An aspartate in a surface loop sits at the center of this binding site, where the heavy (VH) and light (VL) variable domains of an antibody both reach it. The target is a C-type lysozyme inhibitor domain-containing protein from Sphingomonadales. Every structure and binding outcome described here comes from computational prediction, not from measurement.

Target sequence: MLAGCSGTDTADTSSNNQAEAPPVAMPPPIVASHTYRCVGGDVIYVDFLKDELSINVRQGSSGPSARLTAPAPDSTYAGNGMTLTVSGKDIDVREPGKPSRKCARA

Starting antibody: VH: QVQLVQSGAEVKKPGASVKVSCKAFGYTFTERAIHWVRQAPGQGLEWVGWILPDNGKSNYAQKFQGRVTMTRDTSISTAYMELSRLRSDDTAVYYCARPYELGGGWGIWGQGTMVTVSS VL: DIQMTQSPSSVSASVGDRVTIACRASESISKILNWYQQRPGKAPQLLIYAASNLHSGVPSRFSGSGSGTDFTLTINSLQPEDFATYYCQQLFGAPKTFGGGTKLEIK

The two are predicted to dock like this:
Amino acid sequence: MLAGCSGTDTADTSSNNQAEAPPVAMPPPIVASHTYRCVGGDVIYVDFLKDELSINVRQGSSGPSARLTAPAPDSTYAGNGMTLTVSGKDIDVREPGKPSRKCARA
Amino acid sequence: QVQLVQSGAEVKKPGASVKVSCKAFGYTFTERAIHWVRQAPGQGLEWVGWILPDNGKSNYAQKFQGRVTMTRDTSISTAYMELSRLRSDDTAVYYCARPYELGGGWGIWGQGTMVTVSS
Amino acid sequence: DIQMTQSPSSVSASVGDRVTIACRASESISKILNWYQQRPGKAPQLLIYAASNLHSGVPSRFSGSGSGTDFTLTINSLQPEDFATYYCQQLFGAPKTFGGGTKLEIK
């Protein structure tokens, strides 16, 4: 009854799919993704995370993703010198040295 | 339909604790934060704190830090607020509330739970 | 903490009147302000979110305006059921703070 000792270590590759995820500090899952079109033509992409405290923001299709955090659910998100406030289907985005941008969900 | 239903009125002595429940209906309980607000008789609305039902994370207004504990039981879709070392100025109606949608206003409120603290 | 100053604290008006209630924030809150109506013995009910958006089922005689620090709620053609206390609330920061309320009474 020793025939079961072969090959079992290599057969568990499906259990390693989680090993391809980000390291221990993985962000919460994305629960919604929206595209916002700003006055002036800018496009902002926002991923809303399940913790209600975090978002990922990308400005334009090729811009880097930035993580913003809020002190409480339904509060303004901040990080990397930026603030983003959700107001219904709109957002207000502010950065130092720039006028605020009001953007509508596409 | 989305609804929050709270436990019944409580009468407590100073120094005791009270635990108010808020049961959610009509939506996935873990999808939205629940906020707690209180209102002393004849007074305005005062925010107490929030809980994220998905992971139990909570945060409290500084005034209540050390006396309030917010918990939940996801198996029965119920949030709780416990306030300890009660004093007479804790007499209030306690509400749970949540936004109707992300970025919206708090369109969903429990009916309120009157907590009376008297010697 | 962001302070919300609401005025007037009370107002007497007649059915059919136009009533305006003001709310001022101690710092800019963009448009992240809600208005609630509370009738005696009842939970608050949402009227307006994000300064100017009417909540579903709210009569069109209610309107909100403002951005930054100064906001108004207007009731056009006051009805008997509009007797209540009205609260503003900012959601821009934490803690979430409410105005002190405006009690609306019939003359």

Residues are numbered sequentially along each chain, not by an antibody scheme. The aspartate is target Asp74, and it is met by VH His35 and VL Lys96. Each candidate is made from the best design so far, the current lead, and compared with it.

The first candidate carries VL S30G, replacing a serine that only grazes target Asp92 and Arg94. Computed binding is essentially unchanged, and the serine stays. Glycine retains a faint contact with Arg94, and the side chain appears to contribute little in this setting.

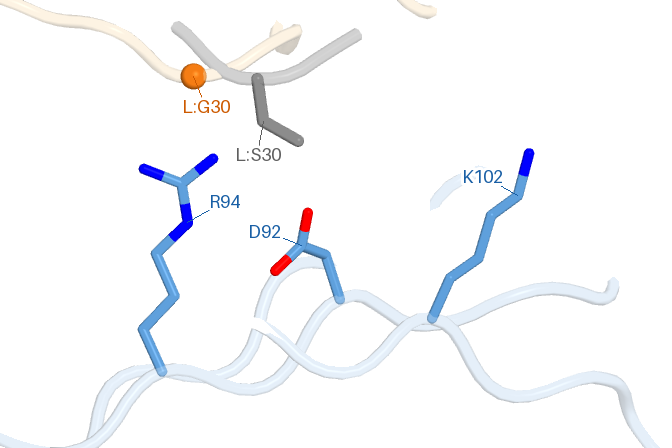
VL S30G is shown near target Asp92, Arg94 and Lys102, with the old residue in gray, the new in orange and the target's in blue. Only one of the repeated predictions is pictured each time, with dashes for its possible hydrogen bonds; the text counts only contacts that most of the models share.

VH R32Q+H35N+D54A alters three polar residues. Arg32 brushes target Glu52, His35 hydrogen-bonds to target Asp74, and Asp54 forms a salt bridge with target Lys50. This candidate is predicted to bind far worse and is dropped. Its complex cannot be modelled reliably, so loss of the polar pairings is only a plausible explanation, and no single replacement can be blamed.

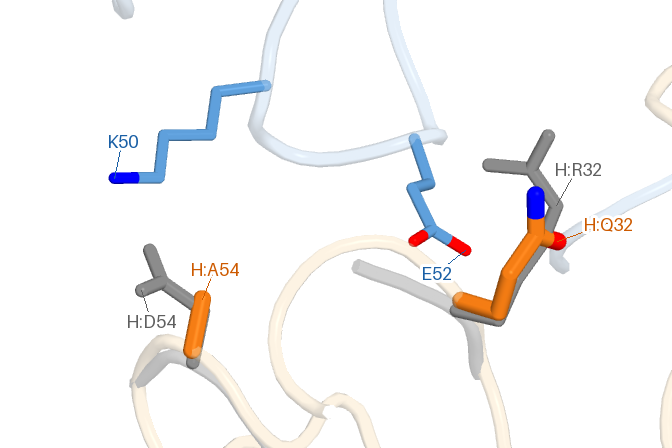
VH R32Q+D54A is shown with target Lys50 and Glu52.

VH D54Y exchanges the aspartate paired with target Lys50 for an aromatic residue. Computed binding goes up, and this candidate becomes the current lead. Tyr54 lies against target Lys50 and Asp51. Elsewhere, VH His35 gains contact with target Pro73, while VL Lys96 loses a hydrogen bond to the backbone of target Asp74. A broad, neutral ring probably suits this loop of mixed charge better than a carboxylate, which attracts the lysine but may repel its acidic neighbors.

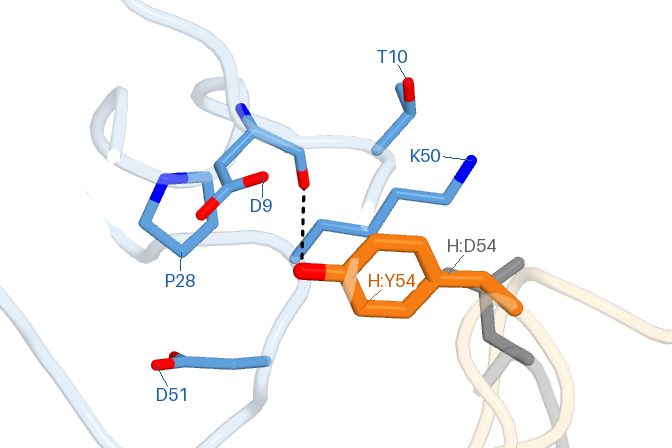
VH D54Y is shown with target Asp9, Thr10, Pro28, Lys50 and Asp51.

The next candidate combines VH P99G with VL L91Y+F92I. VH Pro99 lightly touches target Asp74, VL Leu91 rests on that aspartate and bonds through its backbone to target Ser75, and VL Phe92 lies against target Thr76, sharing a backbone hydrogen bond with it. The combination is computed to be strongly unfavorable and is set aside. Tyr91 loses the Ser75 bond, Ile92 keeps the backbone bond without the packing, and VH Gly103 no longer bonds to target Gly88. The third loops of both chains may sit less well, though the three effects cannot be separated.

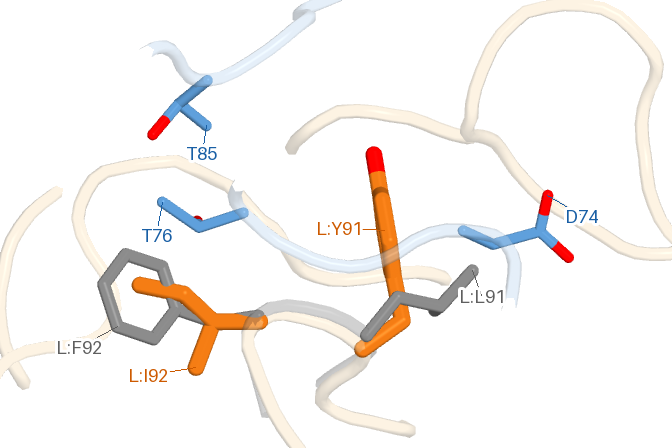
VL L91Y+F92I is shown with target Asp74, Thr76 and Thr85.

VH H35Y+W106Y with VL F92S replaces two VH residues that hydrogen-bond to target Asp74, along with the VL ring on target Thr76. The result is a poorer predicted binder, and the lead stands. Tyr35 preserves the histidine's contacts, but Tyr106 and Ser92 make no lasting ones, and VL backbone bonds to target Ser75 disappear. A looser hold on the central loop is the likely cost of the group.

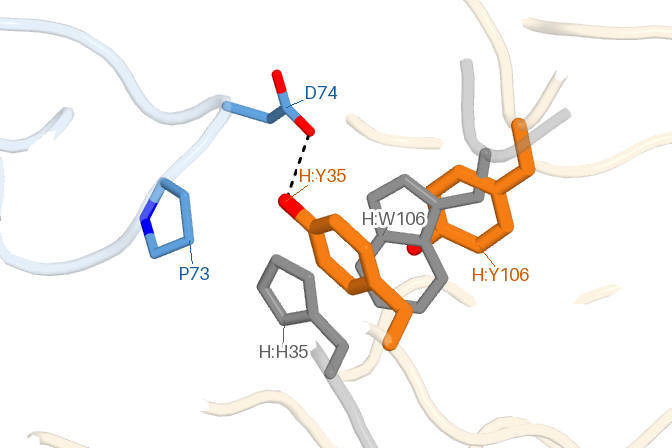
VH H35Y+W106Y is shown with target Pro73 and Asp74.

VL K31I removes a positive charge that lies close to another, target Lys102. Computed binding goes down, so the lysine is retained. The isoleucine finds no stable partner, and VH His35 loses contact with target Pro73. Relieving repulsion may not pay when it leaves a hydrophobic side chain with no target surface to cover.

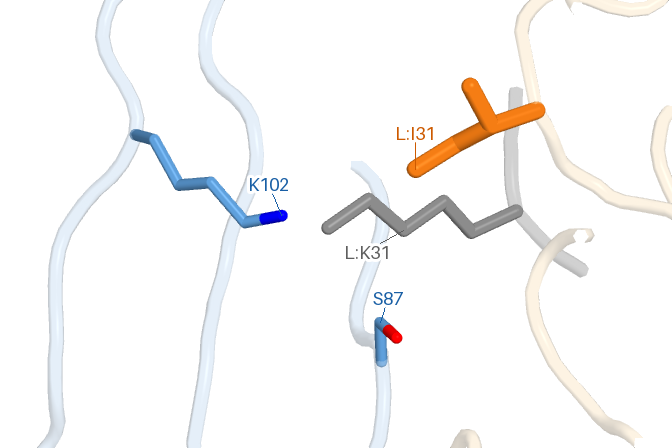
VL K31I is shown with target Ser87 and Lys102.

VH G56L adds a side chain at a loop position with no persistent target contact. The candidate is predicted to bind worse and is not kept. Leucine does not engage the target either, but other contacts shift: VH Leu52 gains target Leu53, while VH Tyr54 loses target Asp51 and VH His35 loses target Pro73. Glycine may permit a loop shape that leucine disturbs.

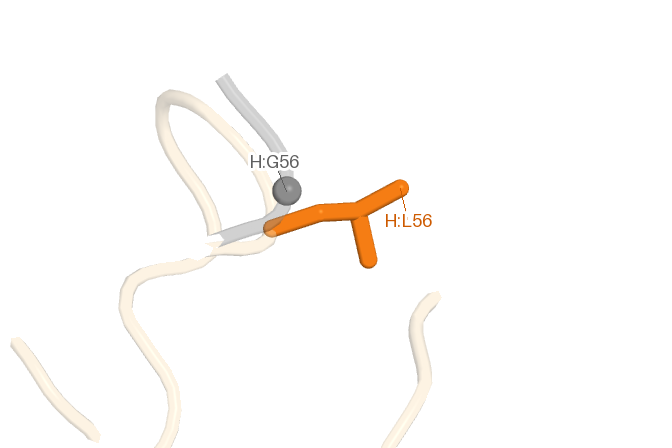
VH G56L is shown with no target residue near enough to draw.

VH L102S puts a small polar residue in place of the leucine resting on target Phe48. Computed binding goes down sharply, and the leucine stays. Serine still touches Phe48 and even hydrogen-bonds to target Tyr77, while VL Phe92 loses its backbone bond to target Thr76. The new bond probably cannot repay the loss of nonpolar bulk against an aromatic ring.

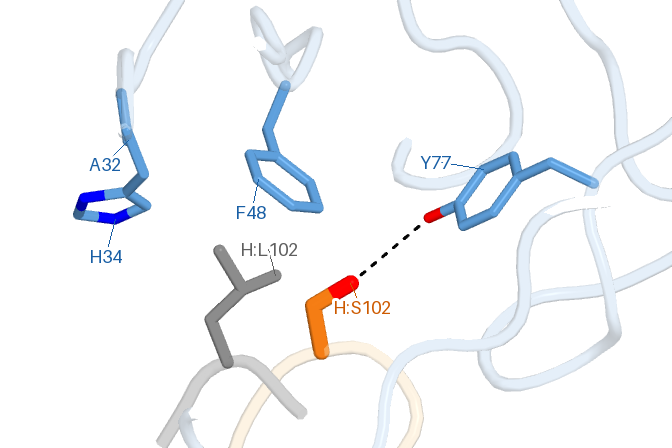
VH L102S is shown with target Ala32, His34, Phe48 and Tyr77.

VL I32S makes a similar exchange at an isoleucine lying against target Thr85 and Ser87. This candidate is a better predicted binder and becomes the current lead. Ser32 only skims Thr85 and adds no interaction, so the contacts do not explain the gain. One possibility is that a small polar residue fits more easily beside this hydroxyl-bearing strand.

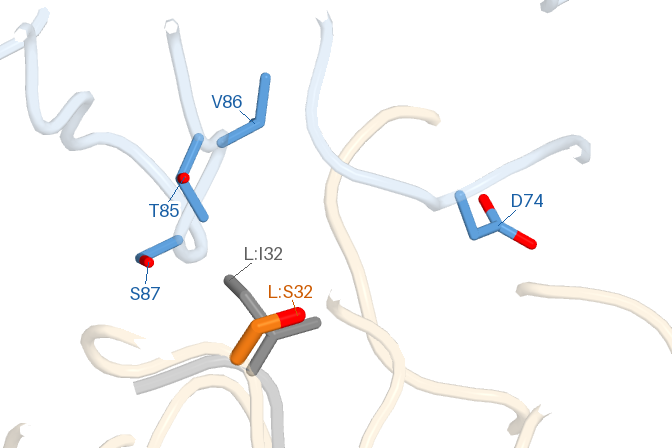
VL I32S is shown with target Asp74, Thr85, Val86 and Ser87.

VL A50Q lengthens a side chain that sits against target Ser87. Predicted binding holds level, and alanine remains. Glutamine keeps the contact and adds a hydrogen bond to the backbone of target Val86. Such a bond may do little more than replace one made with water.

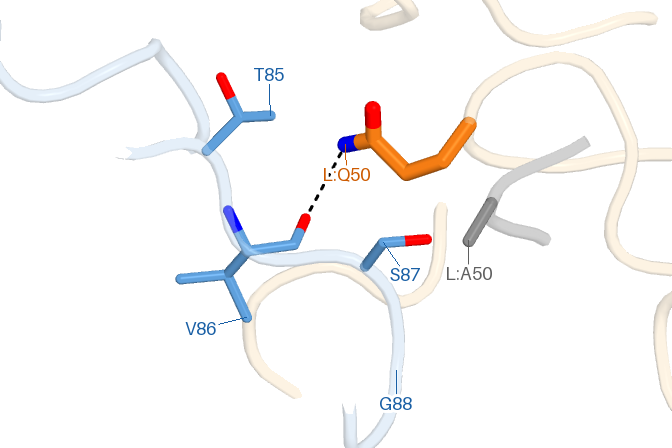
VL A50Q is shown with target Thr85, Val86, Ser87 and Gly88.

VL Y49R replaces a framework tyrosine that covers target Gly88. The replacement is computed to be unfavorable and is discarded. Arginine makes only glancing contact with target Ser87 and Gly88, and the backbone bond between VH Gly103 and Gly88 is lost. A flat ring probably fits the exposed glycine backbone and helps hold that pairing in place.

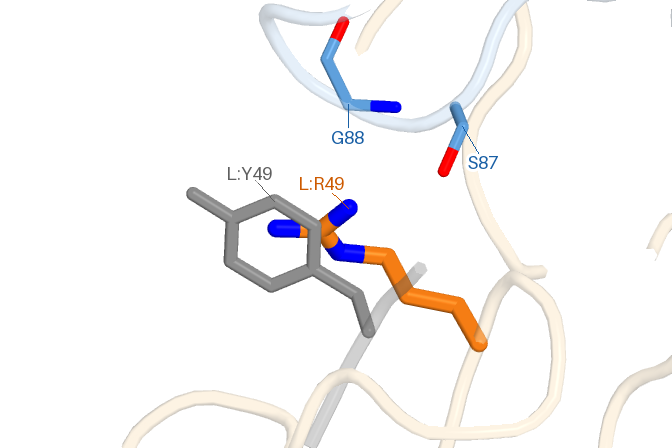
VL Y49R is shown with target Ser87 and Gly88.

VH R32H changes the arginine that brushes target Glu52. The candidate is predicted to bind about as well as the current lead, which is retained. Histidine makes the same marginal contact, suggesting that the arginine's charge matters little here.

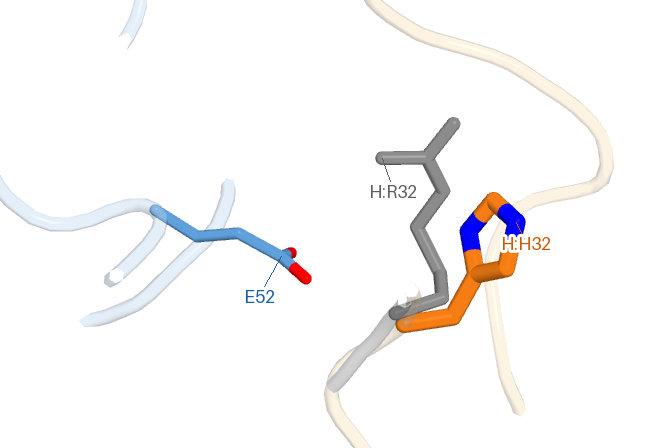
VH R32H is shown with target Glu52.

VH Y54F takes the hydroxyl off the ring lying against target Lys50 and Asp51. The replacement is computed to be neutral, and tyrosine stays. Phenylalanine keeps both partners, which points to the ring as the useful part of the residue.

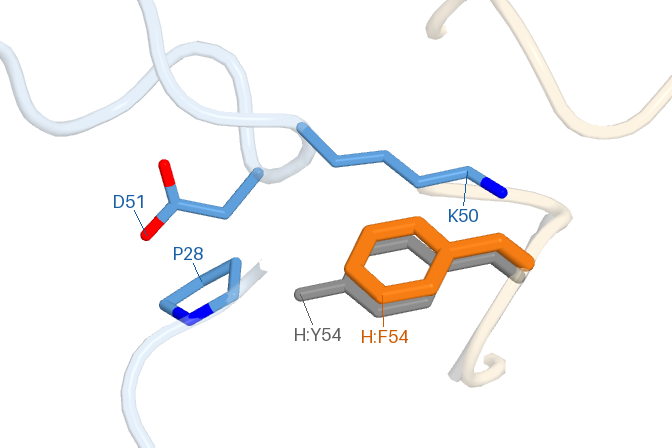
VH Y54F is shown with target Pro28, Lys50 and Asp51.

VH Y54K replaces the same ring with a flexible, positively charged chain. This candidate is a much poorer predicted binder and is dropped. Lys54 sits close to target Lys50 and has no contact with target Asp51. VH Leu52 also loses Asp51, VH Trp50 loses target Leu53, and VH Trp106 loses its bond to target Asp74. Repulsion between the lysines, added to the loss of the ring, probably displaces the VH face.

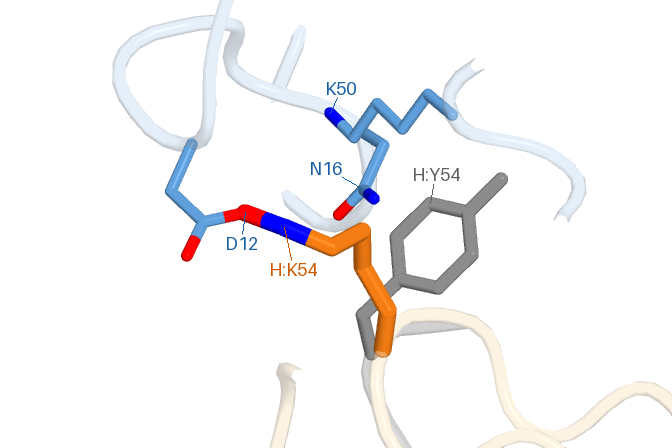
VH Y54K is shown with target Asp12, Asn16 and Lys50, with the previous binder overlaid on the new pose.

VH G104T comes next, together with VL S30G+K31I. In the current lead, VH Gly104 has no regular target partner, VL Ser30 touches target Thr85 and hydrogen-bonds to target Asp92, and VL Lys31 grazes target Ser87. The combination is predicted to bind better and becomes the current lead. Ile31 now lies against Thr85 and Asp92, while Gly30 and Thr104 lightly touch target Arg94 and Gly88, respectively. Tested singly beside VL Ile32, S30G is computed to be neutral and K31I unfavorable. Smaller neighbors on either side may now let Ile31 reach the strand, although a contribution from Thr104 cannot be excluded.

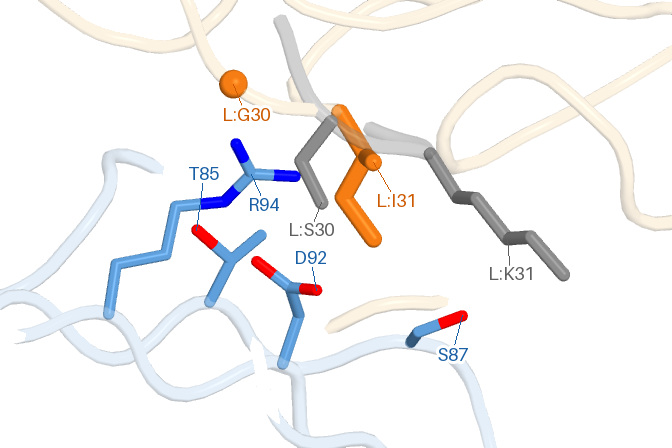
VL S30G+K31I is shown with target Thr85, Ser87, Asp92 and Arg94.

Another candidate joins VH A33F+Y54H to VL L91N. VH Ala33 touches target Pro73 and bonds through its backbone to target Glu52, VH Tyr54 covers target Lys50 and Asp51, and VL Leu91 meets target Asp74 and Ser75. Computed binding goes down, leaving the lead in place. Phe33 adds contact with Glu52 and Asp74, and Asn91 bonds to the target backbone at Asp74 and Thr76. However, the Ser75 bond is gone, His54 and VH Leu52 lose Asp51, and VH His35 and Pro99 lose packing against the central loop. The new contacts may come at the expense of a better overall fit.

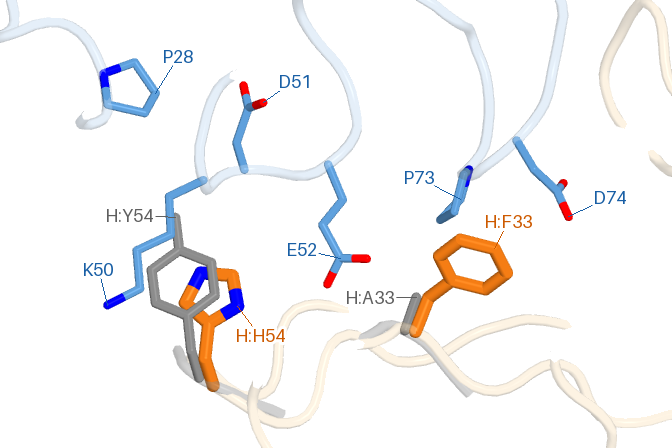
VH A33F+Y54H is shown with target Pro28, Lys50, Asp51, Glu52, Pro73 and Asp74.

VH W50G+Y54D with VL L91N changes Tyr54 and Leu91 again and removes the tryptophan spanning target Leu53, Ala72 and Pro73. This candidate is predicted to bind worse and is not adopted. Gly50 has no lasting contact, Asp54 restores the salt bridge to target Lys50, and Asn91 repeats its bonds to the target backbone. VH Leu52 and Asn59 touch the vacated surface, but probably do not make up for the missing rings. The effect of L91N alone remains unknown.

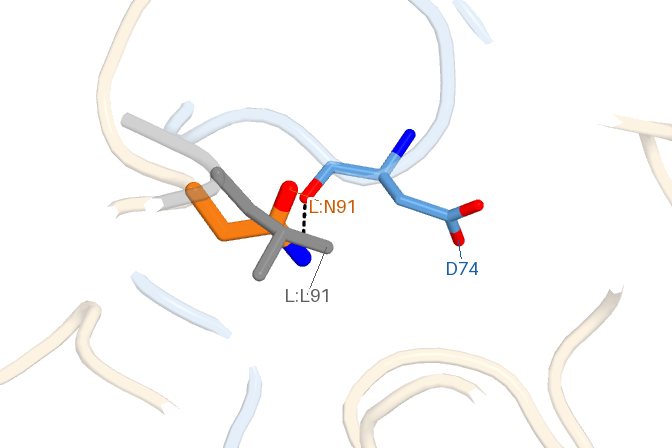
VL L91N is shown with target Asp74.

The best design of the series carries VH D54Y+G104T and VL S30G+K31I+I32S. It is predicted to bind far better than the starting antibody, and its interface is modelled with confidence.

Final antibody: VH: QVQLVQSGAEVKKPGASVKVSCKAFGYTFTERAIHWVRQAPGQGLEWVGWILPYNGKSNYAQKFQGRVTMTRDTSISTAYMELSRLRSDDTAVYYCARPYELGTGWGIWGQGTMVTVSS VL: DIQMTQSPSSVSASVGDRVTIACRASESIGISLNWYQQRPGKAPQLLIYAASNLHSGVPSRFSGSGSGTDFTLTINSLQPEDFATYYCQQLFGAPKTFGGGTKLEIK

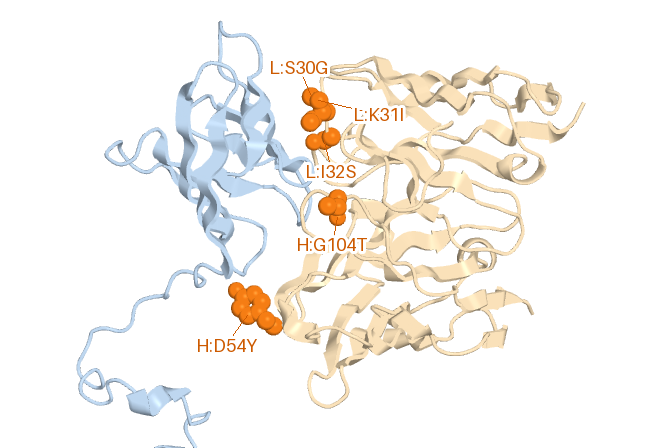
The final complex is shown with the target in pale blue, the antibody in pale orange and the side chains that differ from the start as orange spheres.

The predictions favor a binder that surrounds the target's Asp74 loop with both hydrogen bonds and close packing. VH His35 and Trp106 offer hydrogen bond donors to the aspartate, while VH Pro99 and VL Leu91 enclose it. VL Lys96 and the VL backbone bond to target Ser75, and the rings of VH Trp50 and VL Phe92 cover target Pro73 and Thr76. Those of these residues that are varied change only in groups, so their individual worth is uncertain.

Around this center, the predictions favor a neutral aromatic ring at VH 54 against target Lys50 and Asp51, a hydrophobic side chain at VH 102 against target Phe48, and glycine at VH 56. Target Gly88 is best met by tyrosine at VL 49 and the backbone of VH Gly103. Beside target Thr85, the preferred arrangement is a small residue at VL 32, with isoleucine at VL 31 favored only in the company of VL Gly30, VL Ser32 and VH Thr104. The models argue against positive charge at VH 54 or VL 49, and against giving up well-fitted nonpolar contact for an extra hydrogen bond.